# A nanobody against a Bacteroidota redoxin

The surface this nanobody covers on the Bacteroidota redoxin consists of a helix, the loop leading into it, and a neighbouring stretch of loop and helix. It mixes aromatic and aliphatic side chains with charged ones. All structures and binding effects described here are computed, not measured.

Target sequence: MIKNVRSIFILLLATSVFSVSYRGKDSHIEGISIGDIAPSFTLQENGQEVNLKELQGKMVLLSFWAGYDATSRLRNATVCHAVRNRANRIKIVSVSFDDYQSVFEEIIKTDRISSEENCYVDRFDRTSELYKAYQLERGFRNYLLNERGEIMAKDVTPAQLQAYLN

Starting nanobody: EVQLLESGGGLVQPGGSLRLSCAASGRTISDFITAWFRQAPGKERELVSEISSSGKTYYADSVKGRFTISRDNSKNTLYLQMNSLKPEDTAVYYCNALSVRGLDFEKYWGQGTLVTVSS

Predicted complex (target, then binder):
């Protein structure tokens, strides 16, 4: 078994070379890295379906949270409030992953994340394609998208968000 | 603390009806979001219906129009009226109470009551 270390090493090198050539030409791939087109999804707002792509033309703050996750709940409230009077510059997409509709309803009321003129708020379950596409099992976070739907920044604070909007 | 005790499960033919009860003790049920969950053999536990502390109700699509959740605060009891029962409604049904205090969640579960829908 030890005499086959060379074969294992060659296999690892081959996978590394393949990985390096993997992304050479695709500059507009959907993904969750800086510069990627944010994975699209459709949310329900006031009885109307809205696809994330329909919000292009303005910056978008995309915030993922759950009431059972205190950190993401507090972050969602603070970043949403930081930009609530900036409808001419930015749209807010706030998505909860709470299991209970009643929890979602109580929290958006308590945290004052009600439907504002630039705010889209919805709830998805943790089995959704959205949850998987943004790898949210690794933790909730936010994303700042430019007018073309490209990810400019991740995990922005209220102060950073205000700076982007000057 | 809250203790939850379900009753009313049993064997019923397709198209039949059952009423589940969940008696709460220790605290007032209206202080909670209360819900019914069910777990079929080999499946994950799923939310069936919920009623908020203010009395607003919600239903899973699979039971909407057939099941009705209600609460009697004077008896400290949660109910689930199940009509037009189907074989796929066969499961253990669990009573659930959720209290949200600040940023923490407290969940309480009953031991479950079996509902079997078969010819």
């Amino acid at each position: 078994m030890i005499k086959n270390v060379r074969s294992i090493f060659i296999l690892l090198l081959a996978t590394s070379v393949f990985s390096v050539s993997y992304r050479g030409k695709d500059s507009h791939i959907e993904g969750i890295s800086i510069g990627d087109i944010a994975p699209s999804f459709t949310l329900q707002e006031n009885g109307q379906e809205v696809n994330l792509k329909e919000l292009q033309g303005k910056m978008v703050l995309l915030s993922f949270w759950a009431g059972y996750d205190a950190t993401s709940r507090l972050r969602n409230a603070t970043v949403c409030h930081a930009v609530r009077n900036r409808a001419n510059r930015i749209k807010i997409v706030s998505v909860s992953f709470d299991d209970y509709q009643s929890v979602f309803e109580e929290i958006i009321k308590t945290d004052r994340i009600s439907s504002e003129e630039n705010c889209y708020v919805d709830r998805f379950d943790r089995t959704s394609e959205l949850y998987k596409a943004y790898q949210l099992e690794r933790g909730f976070r936010n994303y700042l998208l430019n007018e073309r739907g490209e990810i400019m920044a991740k995990d922005v604070t209220p102060a950073q968000l205000q700076a982007y909007l000057n | 603390e809250v203790q939850l005790l379900e009753s009313g499960g049993g064997l019923v033919q397709p198209g039949g009806s059952l009423r589940l009860s969940c008696a709460a003790s220790g605290r007032t049920i209206s202080d909670f979001i209360t819900a019914w969950f069910r777990q079929a053999p080999g499946k994950e536990r799923e939310l069936v219906s919920e009623i908020s502390s203010s009395g607003k109700t919600y239903y899973a699509d699979s039971v909407k129009g057939r099941f009705t959740i209600s609460r009697d605060n004077s008896k400290n009891t949660l109910y689930l009226q199940m009509n037009s029962l189907k074989p796929e409604d066969t499961a253990v049904y669990y009573c659930n109470a959720l209290s949200v205090r600040g940023l923490d969640f407290e969940k309480y579960w009953g031991q479950g009551t079996l509902v079997t829908v078969s010819s």

Numbering is sequential along each chain, with no antibody scheme applied. At the start, binder F37, E50, N96 and L98 surround target Y100. CDR1 and CDR2 meet the helix that follows it, while CDR3 reaches across to target G67, Y68 and R73. Each candidate is made from the incumbent, the best design so far, and compared with it.

1. L103→F, placed in CDR3 of the starting design, leaves predicted binding about where it was. The leucine only grazes target G67, A70 and R73, whereas the larger ring rests against A70 and R73. Binder K107 gains a salt bridge to target D99 but nears the like-charged target R126, and binder I33 loses its packing on the helix. These effects may cancel, and the change is not kept.

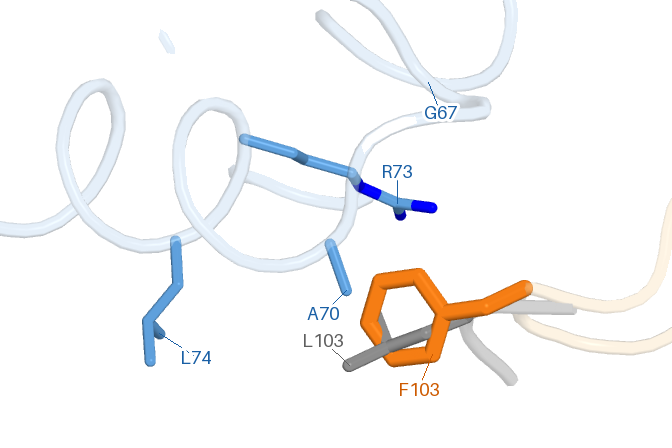
L103→F beside target G67, A70, R73 and L74, with the old side chain gray, the new one orange and target residues blue. Here and below, any dashes link polar atoms that lie close in one sampled model; the description keeps to bonds found in a majority of the models.

2. Y58→M, in CDR2, is predicted to be far worse than the incumbent. The tyrosine lies against target Q101, which methionine hardly reaches, and binder F105 also loses contact with target Y68. A flexible thioether seems a poor substitute for the broad ring here.

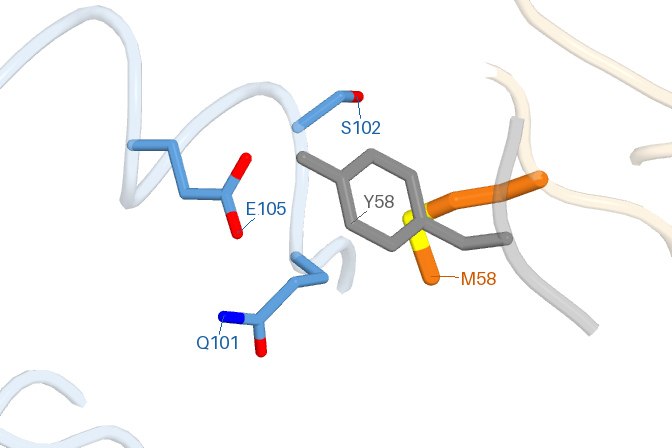
Y58→M with target Q101, S102 and E105.

3. With Y58→K, predicted affinity falls far below the incumbent's. Lysine replaces the ring that covers target Q101 with a slender, charged chain. No reliable binding geometry emerges, so I cannot say what the lysine touches, although losing the ring is again a plausible cost.

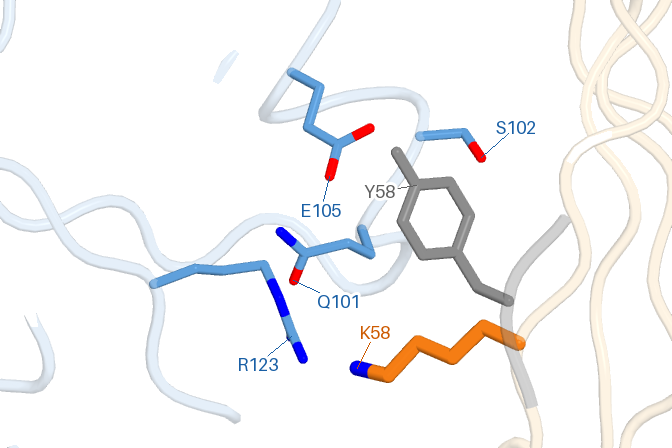
Y58→K with target Q101, S102, E105 and R123.

4. After S53→K and Y58→R in CDR2, with S99→L and L103→M in CDR3, modelled binding deteriorates sharply. In the incumbent, S53 hydrogen-bonds to target E106, Y58 covers target Q101, S99 has no steady partner, and L103 skims the patch around target A70. The new complex is too uncertain to interpret, and no single change can be blamed.

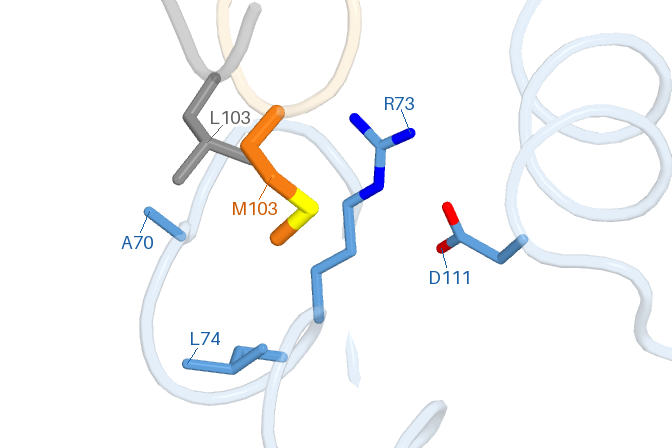
L103→M with target A70, R73, L74 and D111.

5. L98→Y, introduced into CDR3, shifts predicted binding strongly for the worse. The leucine sits against target Y100 and V103, in the middle of the interface. A longer, rigid phenol may not fit there, but that is an inference, since the candidate has no dependable placement on the target.

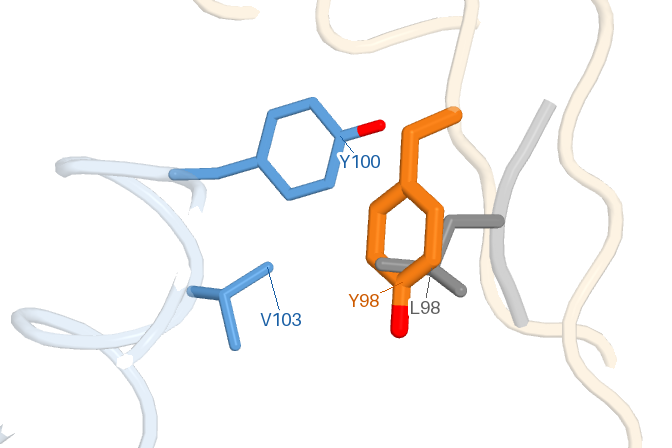
L98→Y with target Y100 and V103.

6. A35→G, S52→T, N96→W and L98→Y, spread over all three CDRs, compute as far worse than the incumbent. Binder A35 and S52 lightly touch target Y100 and S102 respectively, while binder N96 hydrogen-bonds to that tyrosine and L98 lies against it. Adding large aromatics here could crowd it, though the model settles on no arrangement that would show this.

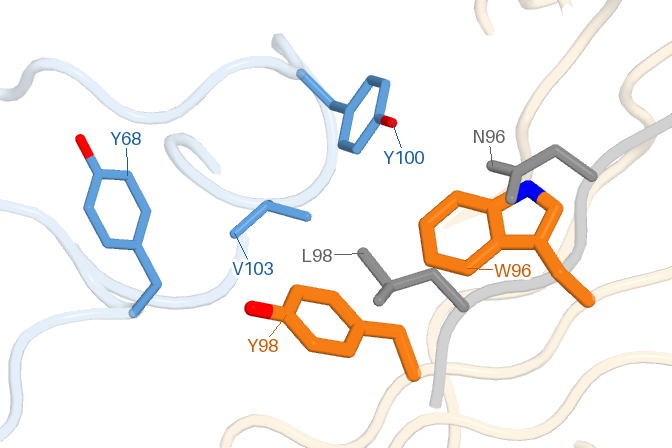
L98→Y and N96→W with target Y68, Y100 and V103.

7. The candidate carrying S53→P and K56→R in CDR2, plus L98→G and L103→M in CDR3, has much lower predicted affinity. Proline removes the hydroxyl that bonds to target E106, and glycine removes the side chain that meets target Y100 and V103. Binder K56, near target E105, and L103 make only glancing contacts beforehand. With no trustworthy new complex, the cause stays open.

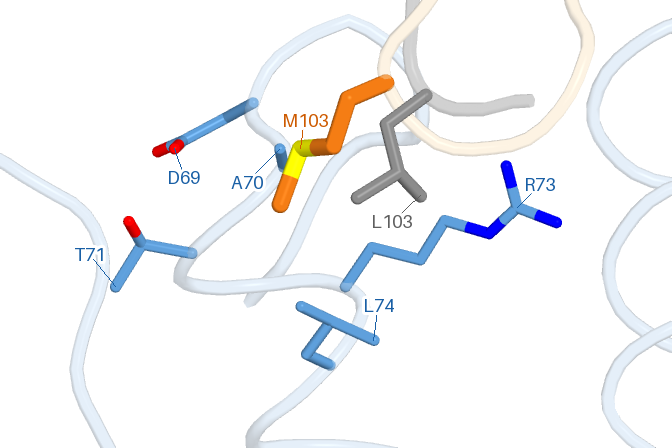
L103→M, laid onto the earlier design's pose, with target D69, A70, T71, R73 and L74.

8. Following I33→L, E50→N, L103→D and F105→N, expected binding weakens greatly. Binder I33 ordinarily lies on the target helix, E50 hydrogen-bonds to target Q101 and S102, and F105 covers target G67, Y68, V103 and I107. Shortening E50 and making CDR3 more polar could each hurt, but the changes come together and yield no reliable structure.

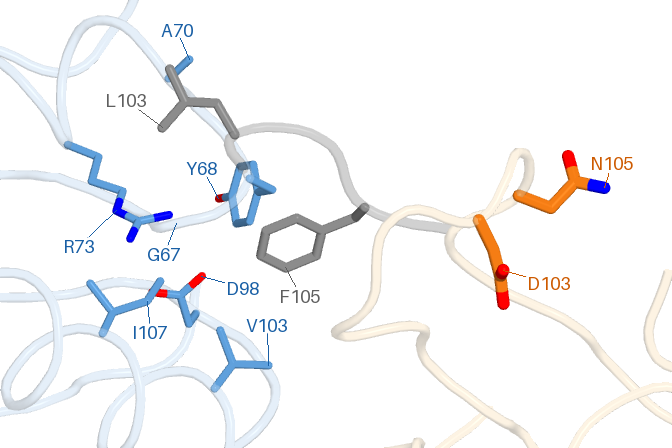
F105→N and L103→D, laid onto the earlier design's pose, with target G67, Y68, A70, R73, D98, V103 and I107.

9. Putting Y58→L into the incumbent moves predicted binding steeply downward. The tyrosine's contact with target Q101 gives way to a complex that cannot be placed with confidence. Taken with methionine, this suggests that hydrophobicity alone does not supply what the tyrosine offers.

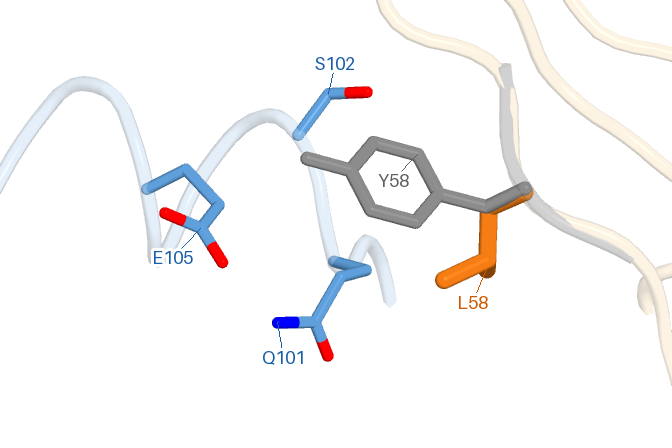
Y58→L, laid onto the earlier design's pose, with target Q101, S102 and E105.

10. I33→V, in CDR1, is modelled as worse than the incumbent. Isoleucine contacts target S102, V103 and E106, whereas valine, a carbon shorter, keeps only S102. The hydrogen bonds from binder S53 to target E106 and from the binder G102 backbone to target R73 also go. Binder Y58 gains one to target R123, and binder E46 approaches the like-charged target D125, suggesting that the whole nanobody shifts.

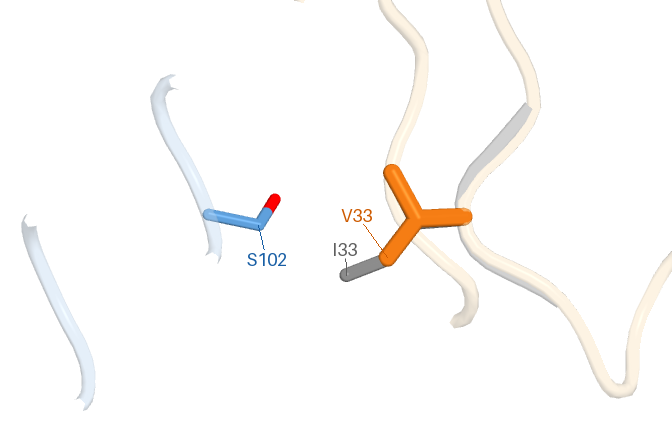
I33→V, with the old binder laid onto the new pose, beside target S102.

11. With N96→R in CDR3, computed affinity drops far below that of the incumbent, still the starting design. The compact amide hydrogen-bonds to target Y100. Arginine is much longer and charged, so it may be unable to reproduce that geometry, though its own contacts remain undefined.

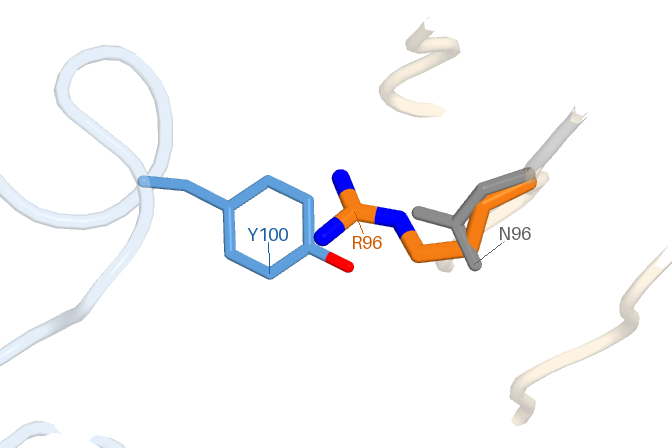
N96→R, laid onto the earlier design's pose, with target Y100.

12. After F105→Y in CDR3, predicted binding improves, and this candidate becomes the incumbent. The ring stays against target G67 and Y68 but no longer packs against target V103 and I107. A hydroxyl might suit a partly exposed position, yet no new hydrogen bond appears, and the contacts do not explain the gain.

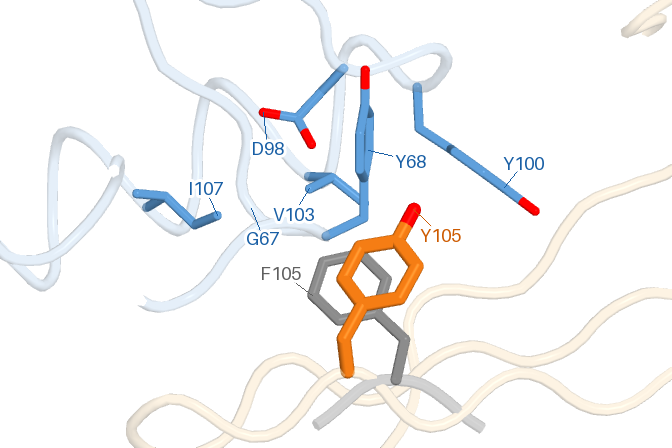
F105→Y with target G67, Y68, D98, Y100, V103 and I107.

13. L98→V, added to this incumbent, shifts predicted binding favorably and is carried forward. In this background the leucine contacts only target Y100, while valine meets both Y100 and target V103. The compact, β-branched side chain probably seats better between them, consistent with the poor showing of the bulkier tyrosine.

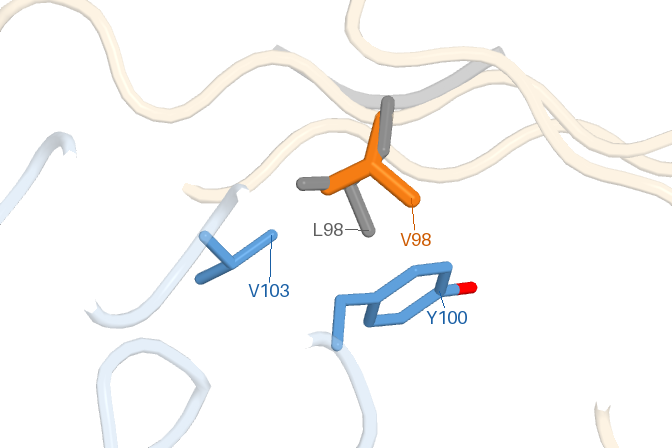
L98→V with target Y100 and V103.

14. I33→L, S53→A, K56→L and L103→I together are predicted to be far worse than the incumbent. There, binder K56 forms a salt bridge with target E105, which leucine cannot make, and binder I33 rests on target S102 and V103. Binder S53 and L103 merely brush target E106 and R73. Lost charge or altered branching could matter, but no credible complex emerges to distinguish them.

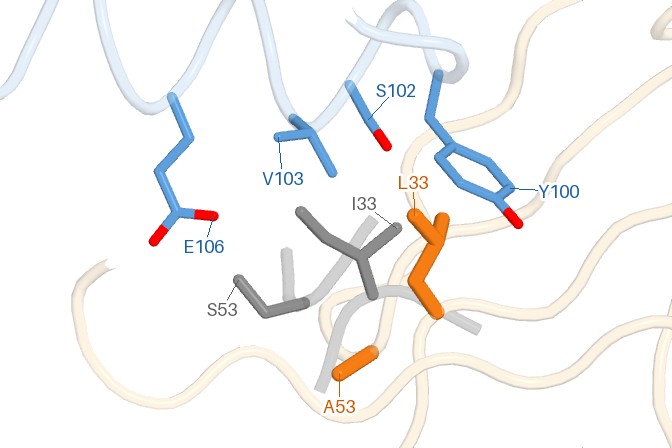
I33→L and S53→A with target Y100, S102, V103 and E106.

15. N96→R, now alongside binder V98 and Y105, gives much lower predicted affinity than the incumbent. Asparagine both touches target Y100 and hydrogen-bonds to it. Arginine keeps the packing but loses the bond, and binder K107 also comes away from that tyrosine. The site appears to need a short, well-placed polar group.

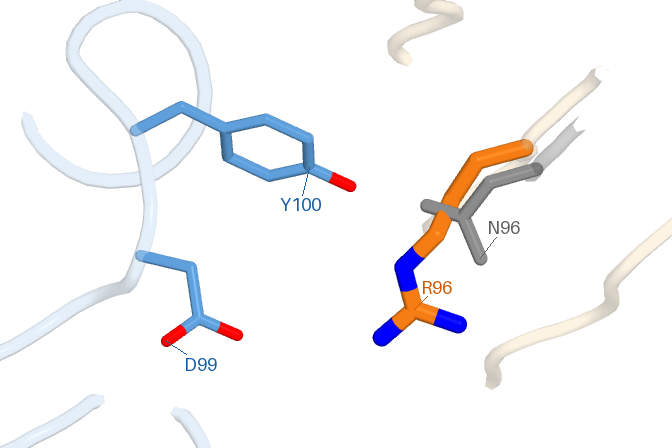
N96→R with target D99 and Y100.

16. Modelled binding after K56→H in CDR2 remains comparable, so the incumbent stands. The salt bridge to target E105 gives way to faint contacts with target S102 and E105, while the backbone of binder V100 gains a hydrogen bond to target R73. Either the bridge contributes little or the new bond offsets its loss.

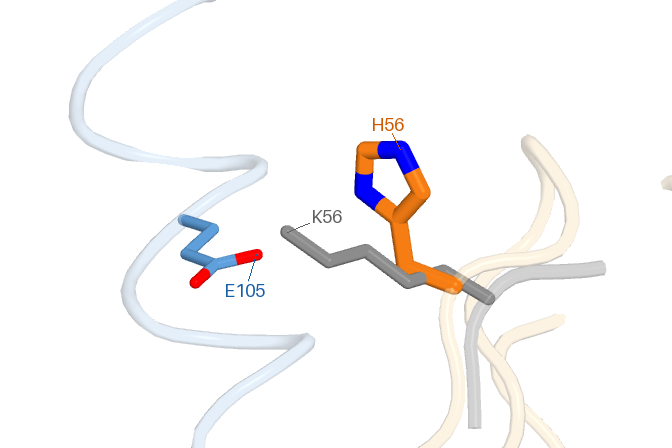
K56→H with target E105.

17. S53→K, S54→E and Y58→R in CDR2, with L103→M in CDR3, shift predicted binding for the better, and all are kept. K53 forms a salt bridge to target E106, which the serine only grazed. Position 54, previously without a steady partner, pairs with target K109, although its carboxylate also lies near target E106. R58 keeps the tyrosine's packing against target Q101, hydrogen-bonds to target S102, and replaces a hydrogen bond to target E105 with a salt bridge. M103 settles against target R73 and L74, where leucine hardly reached R73. Elsewhere, binder I33 and L47 gain contacts with target Y100, while binder K56 loses its bridge and E50 gives up some contact with the helix. Charge complementarity plausibly helps, but no change is isolated. Candidate 4 shares three of these changes, so the difference may lie in S54→E, the absence of S99→L, or the V98 and Y105 background.

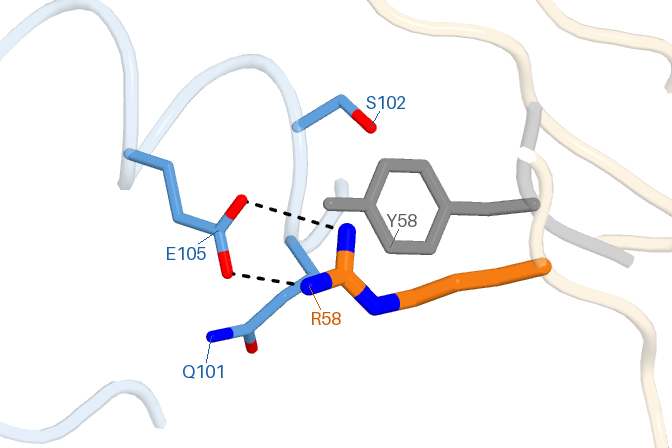
Y58→R with target Q101, S102 and E105.

18. I33→V, set against this incumbent, computes as about equivalent and is not adopted. Valine preserves the backbone hydrogen bond to target Y100 and the packing against target Y100, S102, V103 and E106, while binder K53 adds packing against E106. Unlike in candidate 10, the surrounding interface seems able to hold the shorter side chain in place.

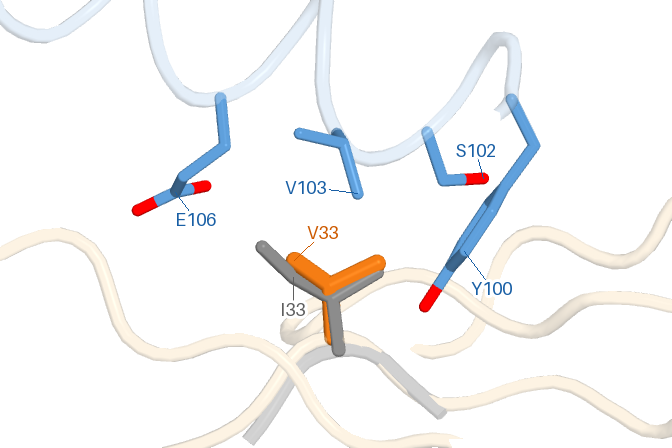
I33→V with target Y100, S102, V103 and E106.

The best design is candidate 17, which carries S53→K, S54→E, Y58→R, L98→V, L103→M and F105→Y. It is predicted to bind far better than the start, and its interface is modelled with confidence.

Final nanobody: EVQLLESGGGLVQPGGSLRLSCAASGRTISDFITAWFRQAPGKERELVSEISKEGKTRYADSVKGRFTISRDNSKNTLYLQMNSLKPEDTAVYYCNAVSVRGMDYEKYWGQGTLVTVSS

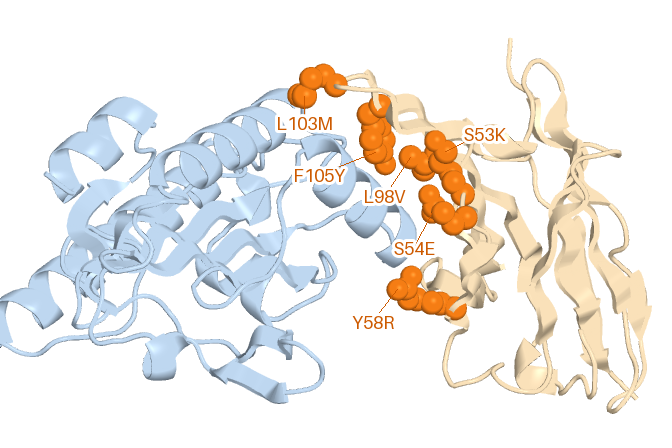
The whole final complex, with the target pale blue, the binder pale orange and side chains that differ from the start as orange spheres.

The predictions favor a close-fitting pocket for target Y100, lined by binder I33, A35, F37, L47, E50 and N96, with E50 also hydrogen-bonding to target S102. They prefer the short amide at binder position 96 and a compact valine at 98, against target V103. Arginine at 96 and tyrosine at 98 are best avoided. Isoleucine is the safer residue at 33, since tolerance of valine depends on the background.

Along the helix, the predictions favor binder K53, E54 and R58 as a set, facing target E106, K109 and E105 respectively, while binder position 56 tolerates histidine in the background tested. Replacing binder Y58 on its own with methionine, lysine or leucine is strongly disfavored. On the neighbouring patch, they prefer tyrosine at binder 105, over target G67 and Y68, and accommodate a hydrophobic side chain at binder 103, against target R73, though methionine's own contribution there is never isolated.